Researcher: The target is a two-component system response regulator from Planctomycetota, or possibly one domain of it. Its sequence is: MKKDDLKILWVEDSIGDILLIKEAFAQVGLTHRIDVLSDGTDALNYLLLRGRYQRASRPDLIILDLNLPGVSGRDIMKEIKNDANLMNIPLVVLTSSNADRDVLEGFDISRCLYLVKPTTFDDLVKIAGQIRDFLLSLSK

The binder is an antibody Fv, numbered sequentially along each chain, and it starts as: VH: QVQLVQSGAEVKKPGSSVKVSCKASGYTFSDDAYNWVRQAPGQGLEWMGEIVLPIDEIYYNEKFKAKATITADKSTSTAYMELSSLRSEDTAVYYCARYSEENDSAIAYWGQGTTVTVSS VL: DIQMTQSPSSLSASVGDRVTITCRASQDINKYLNWYQQKPGKAPKLLIYYATSLQSGVPSRFSGSGSGTDFTFTISSLQPEDIATYFCQQNFSHPLTFGGGTKVEIK

Co-folded model of the target and the binder:
Amino acid sequence: MKKDDLKILWVEDSIGDILLIKEAFAQVGLTHRIDVLSDGTDALNYLLLRGRYQRASRPDLIILDLNLPGVSGRDIMKEIKNDANLMNIPLVVLTSSNADRDVLEGFDISRCLYLVKPTTFDDLVKIAGQIRDFLLSLSK
Amino acid sequence: QVQLVQSGAEVKKPGSSVKVSCKASGYTFSDDAYNWVRQAPGQGLEWMGEIVLPIDEIYYNEKFKAKATITADKSTSTAYMELSSLRSEDTAVYYCARYSEENDSAIAYWGQGTTVTVSS
Amino acid sequence: DIQMTQSPSSLSASVGDRVTITCRASQDINKYLNWYQQKPGKAPKLLIYYATSLQSGVPSRFSGSGSGTDFTFTISSLQPEDIATYFCQQNFSHPLTFGGGTKVEIK
């Protein structure tokens, strides 16, 4: 598998954040395909291979905002912890608050990042660089 | 009420190509998956592939991977399948279909079919 | 690829008869097996999904049973409108595959 074939799922409902962060990804040269699901229930159905996703391939990386409509990001984290097939998928929590770091308890810290959305675009580009570097480190 | 309306019948010469359309009416085109199934005259059904729009994934039956190209246009709620390098054995009815609402991994809603005839 | 072996290939029965069609998968597919009815010139119609579940709007004389590799489709009392070809289809894995079909006719 080439590193450009990696599939990134990004669970995020904020249209503004999606646009800004995609621009930041472009600036750091992140060229991987990123599929955005904006509803927590649909995201969980995909991750658990339910329904129309039953025969789909799981993503190679998950980027997750904890604040979602439908099934919450914390509920998605709980399901990931309880499923051996999901625990092995590298995970980036990208959310507005540092208050929820406990969601990563029980995860392999070498395969997880917790990132807080910054208030400036320059800092957002730095966060995008961290995600790119994390993704590149997984291609071994 | 979900309806899938396919493009009309085509008569084609060997070596040419054809693009079959499947227009979905209603809401949620981008939230759905669309399957393509063919049926040669007097023959059974063969699944050709599917596009799962929420994750932009296309899965092909290996038998048809070099023959068929599946795409979609979300702005027009239309799925497409293009068949290349047509031969007489490609003569068939081609169906688009989507999954049941009750079990959204089982194909239930079918277009009317598009007859493609390949003759010299 | 999962091969679906369907039998018989055709049958004739009288109105009111019990009709049974079988389908065997080349590997364990759990209950990921569907049954379709197809009339000439028409698209297939889903009757049974998940081996045993009746699709909405389908008459209760149609039923399905089985799991694993061996599946059975039954019409408890054949009606004139049931003249059709019936197909099983596995949706366990890609590629989705269909049985060869069973043509049902009235004597």

Where does it sit?

Modeller: Mainly on the target's loop from Gly51 to Ser57, which includes Arg52, Tyr53, Gln54 and Arg55. Nearby are Lys7 and Asp35 on strands, Arg33 on another loop and Tyr46 on a helix. All structures and outcomes here are computed, with no experiment behind them. I mark binder residues VH or VL, and the rest are the target's. Each step is compared with the parent, the best design so far.

Researcher: The first step combines VH Ile55 to Leu with VH Ser105 to Asn. Should it bind worse than the parent?

Modeller: Yes, it is predicted to bind far worse. In the parent, VH Ile55 in CDR-H2 rests against Tyr46 and Tyr53, while VH Ser105 in CDR-H3 lies against Gly51 and hydrogen bonds to Gln54. The variant has no reliable placement. Different branching or added bulk could spoil the fit, but neither mutation can be blamed alone.

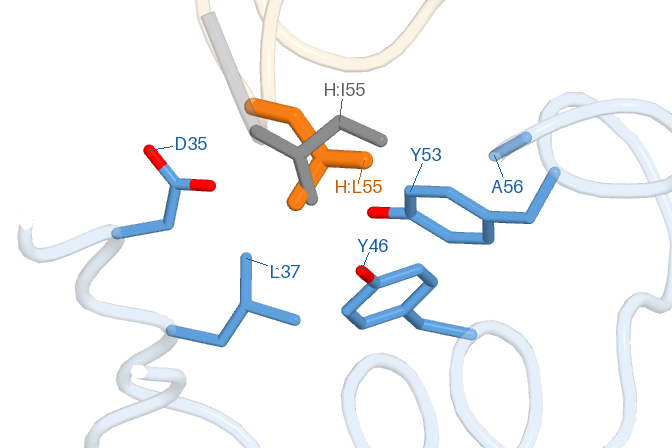
VH Ile55 to Leu near Tyr46 and Tyr53, with the old side chain gray, the new one orange and target residues blue. Only one of the repeated predictions is pictured each time, with dashes for its possible hydrogen bonds; the description keeps to bonds found in a majority of the models.

Researcher: I need something at least as good as the parent. Does VL Phe92 to Tyr clear that bar?

Modeller: It roughly matches the parent in the prediction. In CDR-L3, the phenylalanine only grazes Gln54 and Arg55. The tyrosine makes a backbone hydrogen bond to Gln54, but VH Ser105 loses its bond to that residue, so the changes may cancel. The parent stays.

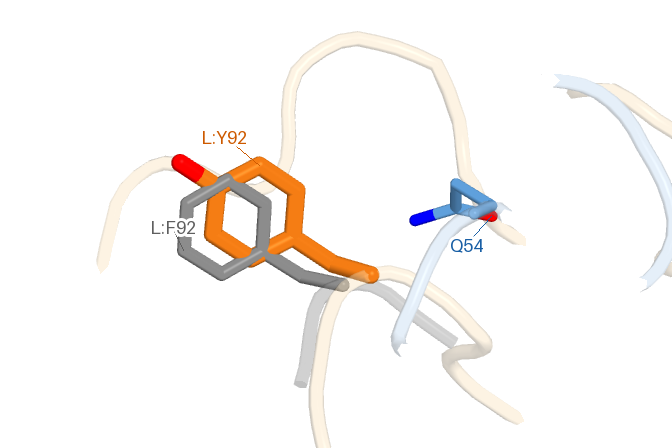
VL Phe92 to Tyr beside Gln54.

Researcher: Is VL Asn91 to Asp worth pursuing?

Modeller: No, its predicted binding is far worse. This CDR-L3 asparagine makes backbone hydrogen bonds with Gln54 and Arg55, and with aspartate the complex cannot be placed with confidence. An acid near arginine looks attractive, but swapping an amide for a charge may upset that close polar fit.

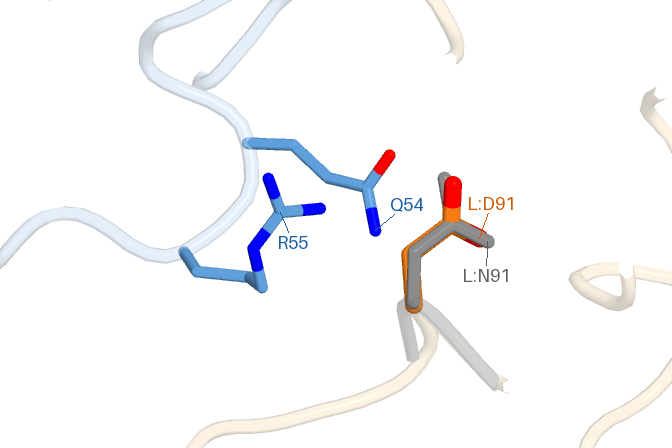
VL Asn91 to Asp near Gln54 and Arg55, with the variant laid onto the parent's pose.

Researcher: Should we expect weaker binding from VH Ser105 to Thr?

Modeller: Yes, it is expected to be worse than the parent. Serine's contacts with Gly51 and Gln54 give way to an uncertain pose. Threonine keeps the hydroxyl and adds a methyl group, so I infer that space against the target loop is tight.

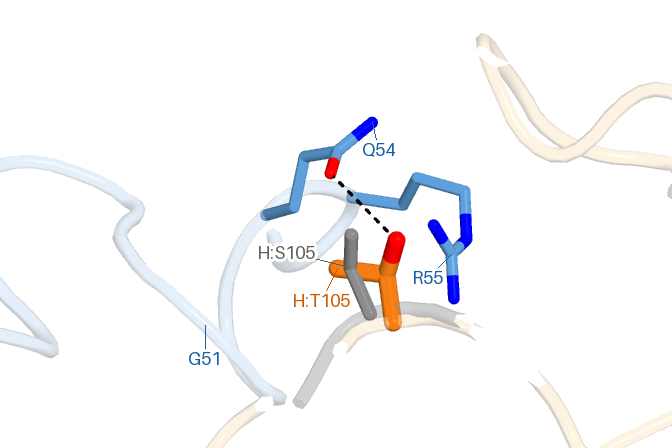
VH Ser105 to Thr near Gly51, Gln54 and Arg55.

Researcher: Does VH Asp56 to Asn at least equal the parent?

Modeller: Yes, and it is predicted to surpass it. This CDR-H2 aspartate makes a backbone hydrogen bond to Arg33 but sits close to the like charge of Asp35. Asparagine keeps the Arg33 bond, and also touches and hydrogen bonds to Asp35. A repulsion apparently becomes an attraction with little change in size. This is the new parent.

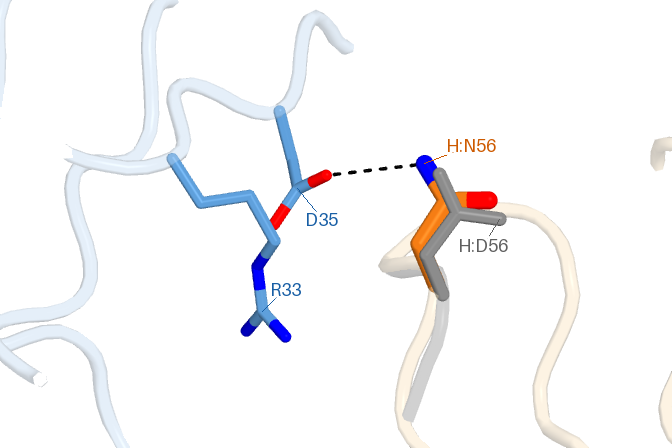
VH Asp56 to Asn beside Arg33 and Asp35.

Researcher: Is VH Asp31 to Ser together with VL Phe92 to Tyr worth taking further?

Modeller: Yes, the pair is modelled to bind better, and both mutations carry forward. The contacts don't show why. VH position 31, in CDR-H1, has a backbone hydrogen bond to Arg52 before and after. VL position 92 likewise keeps a backbone bond to Gln54, which phenylalanine already makes in this parent. The tyrosine alone made little difference earlier, but that was on another parent, so the credit stays with the pair.

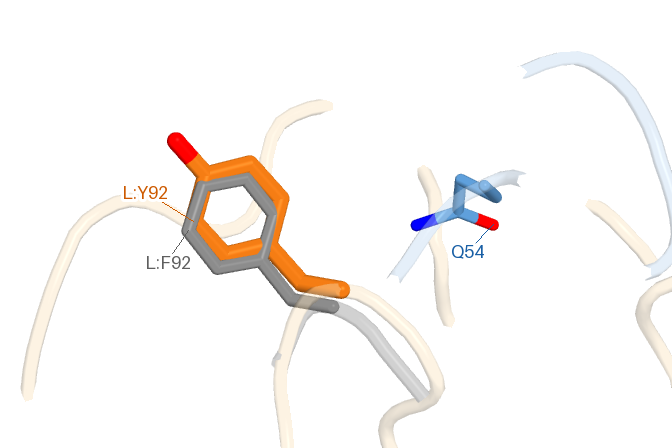
VL Phe92 to Tyr next to Gln54.

Researcher: Would VH Ile55 to Trp bind worse than this parent?

Modeller: Yes, far worse by the prediction. Isoleucine fits against Tyr46 and Tyr53, whereas the tryptophan variant finds no dependable pose. The indole is probably too large for the space beside those rings.

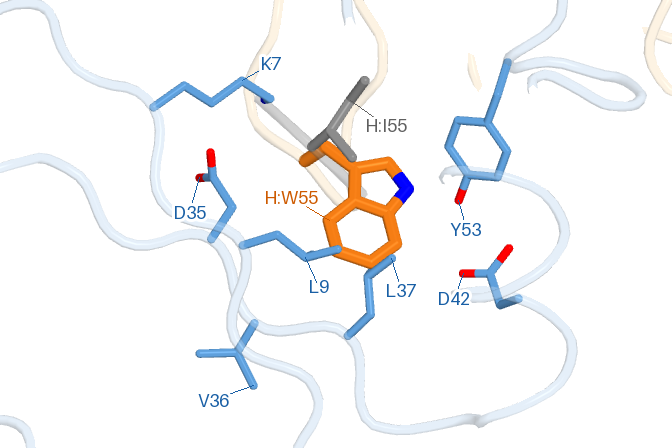
VH Ile55 to Trp near Leu37, Asp42 and Tyr53, with the variant laid onto the parent's pose.

Researcher: Does VH Asp104 to His with VH Ser105 to Leu hold the parent's level?

Modeller: No, it is predicted to fall far short. VH Asp104 in CDR-H3 grips Arg52 through a salt bridge and hydrogen bonds, including one between backbones, and both binder residues lie against Gly51. The variant's placement is unreliable. Losing the acid and crowding the loop are both plausible causes, and this step cannot separate them.

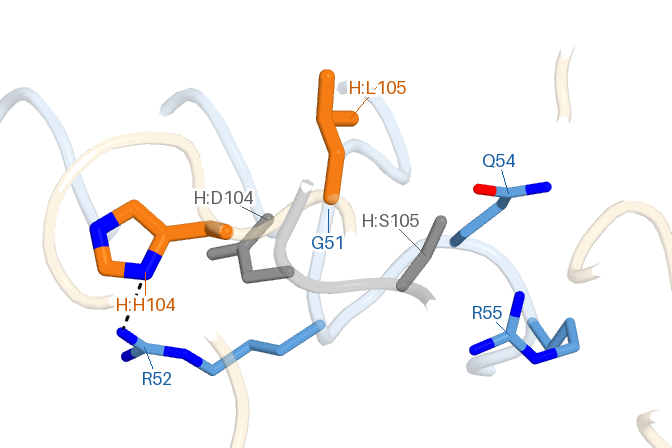
VH Asp104 to His and VH Ser105 to Leu near Gly51, Arg52, Gln54 and Arg55.

Researcher: Is there a case for VH Val52 to Leu?

Modeller: Yes, its computed binding is better, and it becomes the parent. Valine in CDR-H2 touches Tyr53, while the longer leucine reaches Arg52 as well. That extra packing seems to outweigh the loss of VH Glu50's salt bridge to Arg55 and VH Tyr59's hydrogen bond to the Ser57 backbone.

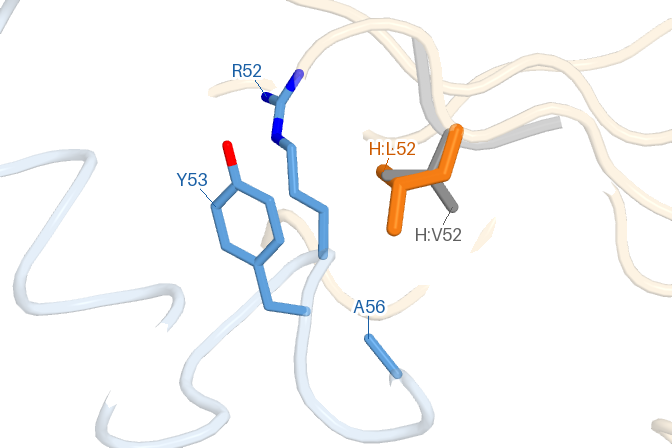
VH Val52 to Leu near Arg52, Tyr53 and Ala56.

Researcher: Should VH Tyr99 to Trp come out below the parent?

Modeller: Yes, it is predicted to bind worse. This CDR-H3 tyrosine leans on Arg52 and hydrogen bonds to Arg55. Tryptophan touches both arginines but drops the hydrogen bond, and VH Asp104 loses its salt bridge to Arg52. The larger ring seems a poor exchange for those polar contacts.

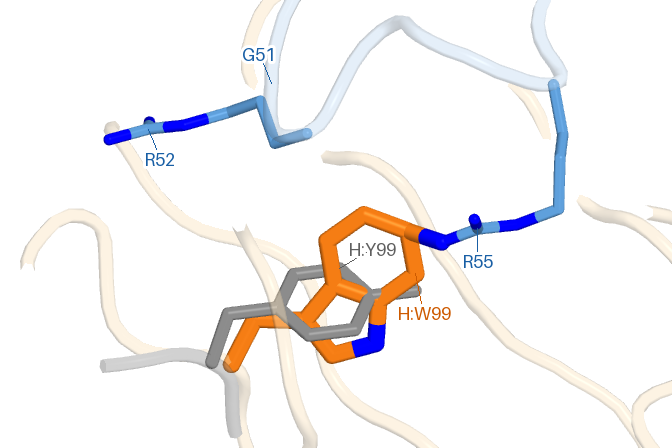
VH Tyr99 to Trp near Gly51, Arg52 and Arg55.

Researcher: Does VH Asp104 to Leu meet the parent's standard?

Modeller: No, it falls far below it in the prediction. Aspartate's salt bridge and backbone bond to Arg52 disappear, along with its packing against Gly51 and Arg52, and leucine merely brushes Gln54. VH Glu101 picks up a salt bridge to Arg52, apparently without compensating. This suggests that the acid at VH position 104 anchors the loop.

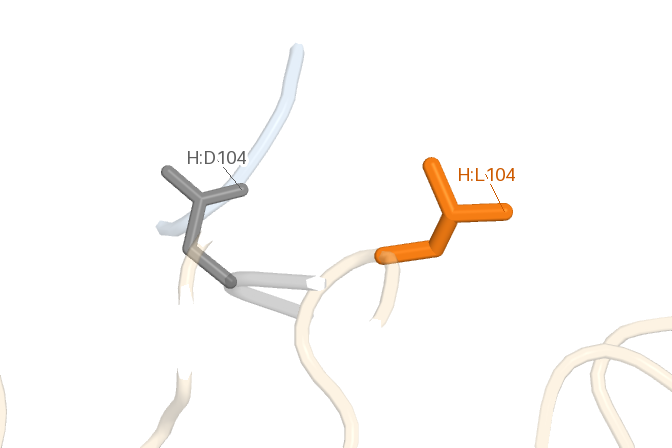
VH Asp104 to Leu, with the old binder laid onto the new pose and no target residue close enough to be drawn.

Researcher: Is VH Pro54 to Trp worth following up?

Modeller: No, it is expected to bind far worse. The CDR-H2 proline sits against Tyr53, and with tryptophan no convincing pose emerges. The mutation adds bulk and removes proline's restraint on the backbone, and either could disturb the fit.

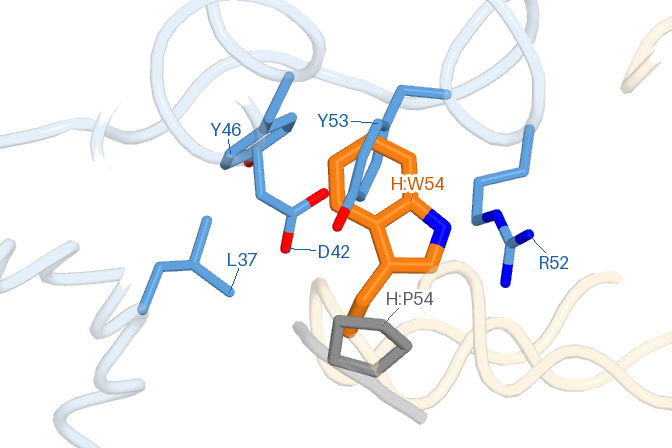
VH Pro54 to Trp near Tyr46, Arg52 and Tyr53, with the variant laid onto the parent's pose.

Researcher: Would VH Tyr59 to Arg with VH Tyr99 to Glu weaken binding?

Modeller: No, predicted binding is about the same, so the parent stays. In CDR-H2, VH Arg59 replaces packing against Ala56 with a hydrogen bond to Ser57. VH Glu99 forms a salt bridge to Arg55 in place of tyrosine's contacts with Arg52 and Arg55. VH Glu50 regains its bridge to Arg55, and VH Glu57 reaches Ala56 and the Ser57 backbone. However, VH Leu52 lets go of Arg52, and VH Asp104 loses its Gly51 contact and its backbone bond with Arg52. Gains at one end of the target loop seem to balance losses at the other.

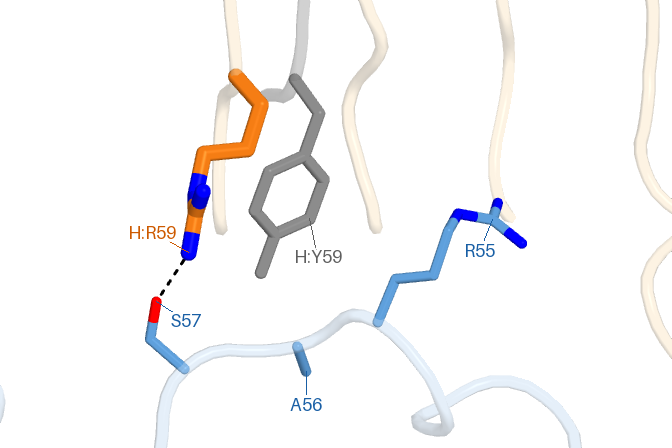
VH Tyr59 to Arg near Arg55, Ala56 and Ser57.

Researcher: Is VH Asp32 to Trp at least as good as the parent?

Modeller: No, it is modelled to be far worse. This CDR-H1 aspartate scarcely reaches Arg52, and tryptophan lies against it, so the contacts don't explain the drop. Losing a negative charge near the arginine or straining the binder's loop might contribute.

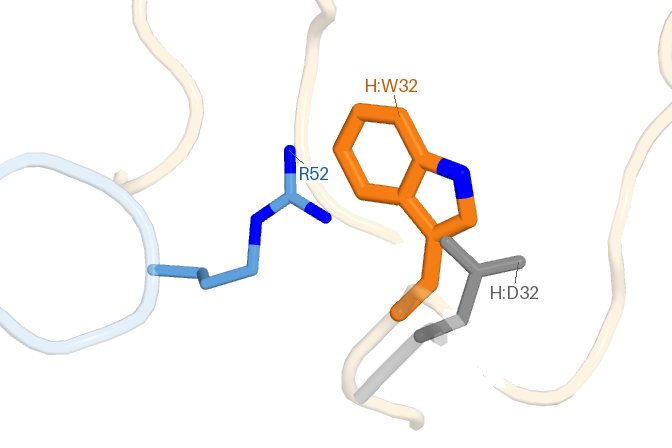
VH Asp32 to Trp beside Arg52.

Researcher: Is VH Ile55 to Asn worth keeping?

Modeller: No, predicted binding is far worse. Isoleucine's contact with Tyr46 and Tyr53 is again replaced by an uncertain placement. Since both a small polar residue and a large aromatic one fare badly, the spot probably needs nonpolar character and the right shape together.

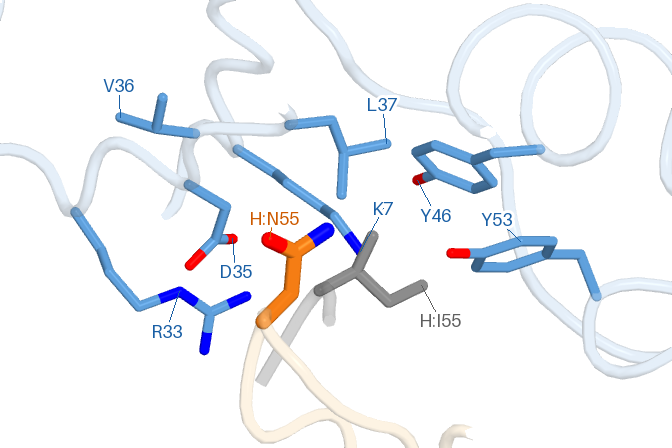
VH Ile55 to Asn near Asp35, Tyr46 and Tyr53, with the variant laid onto the parent's pose.

Researcher: Which design is best overall?

Modeller: The one carrying VH Asp31 to Ser, VH Val52 to Leu, VH Asp56 to Asn and VL Phe92 to Tyr. It is predicted to bind far better than the start, with moderate confidence in its interface. Its sequence is: VH: QVQLVQSGAEVKKPGSSVKVSCKASGYTFSSDAYNWVRQAPGQGLEWMGEILLPINEIYYNEKFKAKATITADKSTSTAYMELSSLRSEDTAVYYCARYSEENDSAIAYWGQGTTVTVSS VL: DIQMTQSPSSLSASVGDRVTITCRASQDINKYLNWYQQKPGKAPKLLIYYATSLQSGVPSRFSGSGSGTDFTFTISSLQPEDIATYFCQQNYSHPLTFGGGTKVEIK

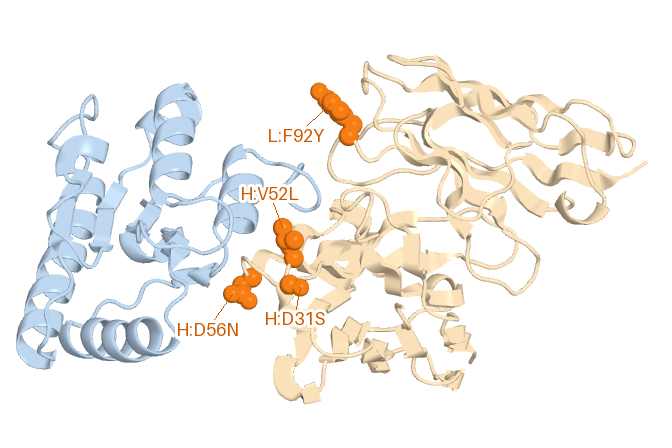
The whole final complex, with the target pale blue, the binder pale orange and side chains that differ from the start as orange spheres.

Researcher: What does this target want from a binder?

Modeller: The predictions favor a close fit around its Gly51 to Ser57 loop. Against Tyr53 and neighboring Tyr46, they favor compact nonpolar side chains: VH Leu52, Pro54 and Ile55. Arg52 suits an acid at VH position 104, with a small serine next door against Gly51. Arg55 suits a polar partner at VH position 99, either tyrosine or, alongside VH Arg59, glutamate. Neutral amides are favored at VL position 91, by Gln54 and Arg55, and at VH position 56, facing Asp35. VH Glu57 pairs with Lys7 and Arg33, though it is never varied.

They disfavor an acid at VH position 56 or VL position 91, a polar residue at VH position 55, and extra bulk at VH position 105. Tryptophan lowers predicted binding everywhere it is tried, even where it adds contact.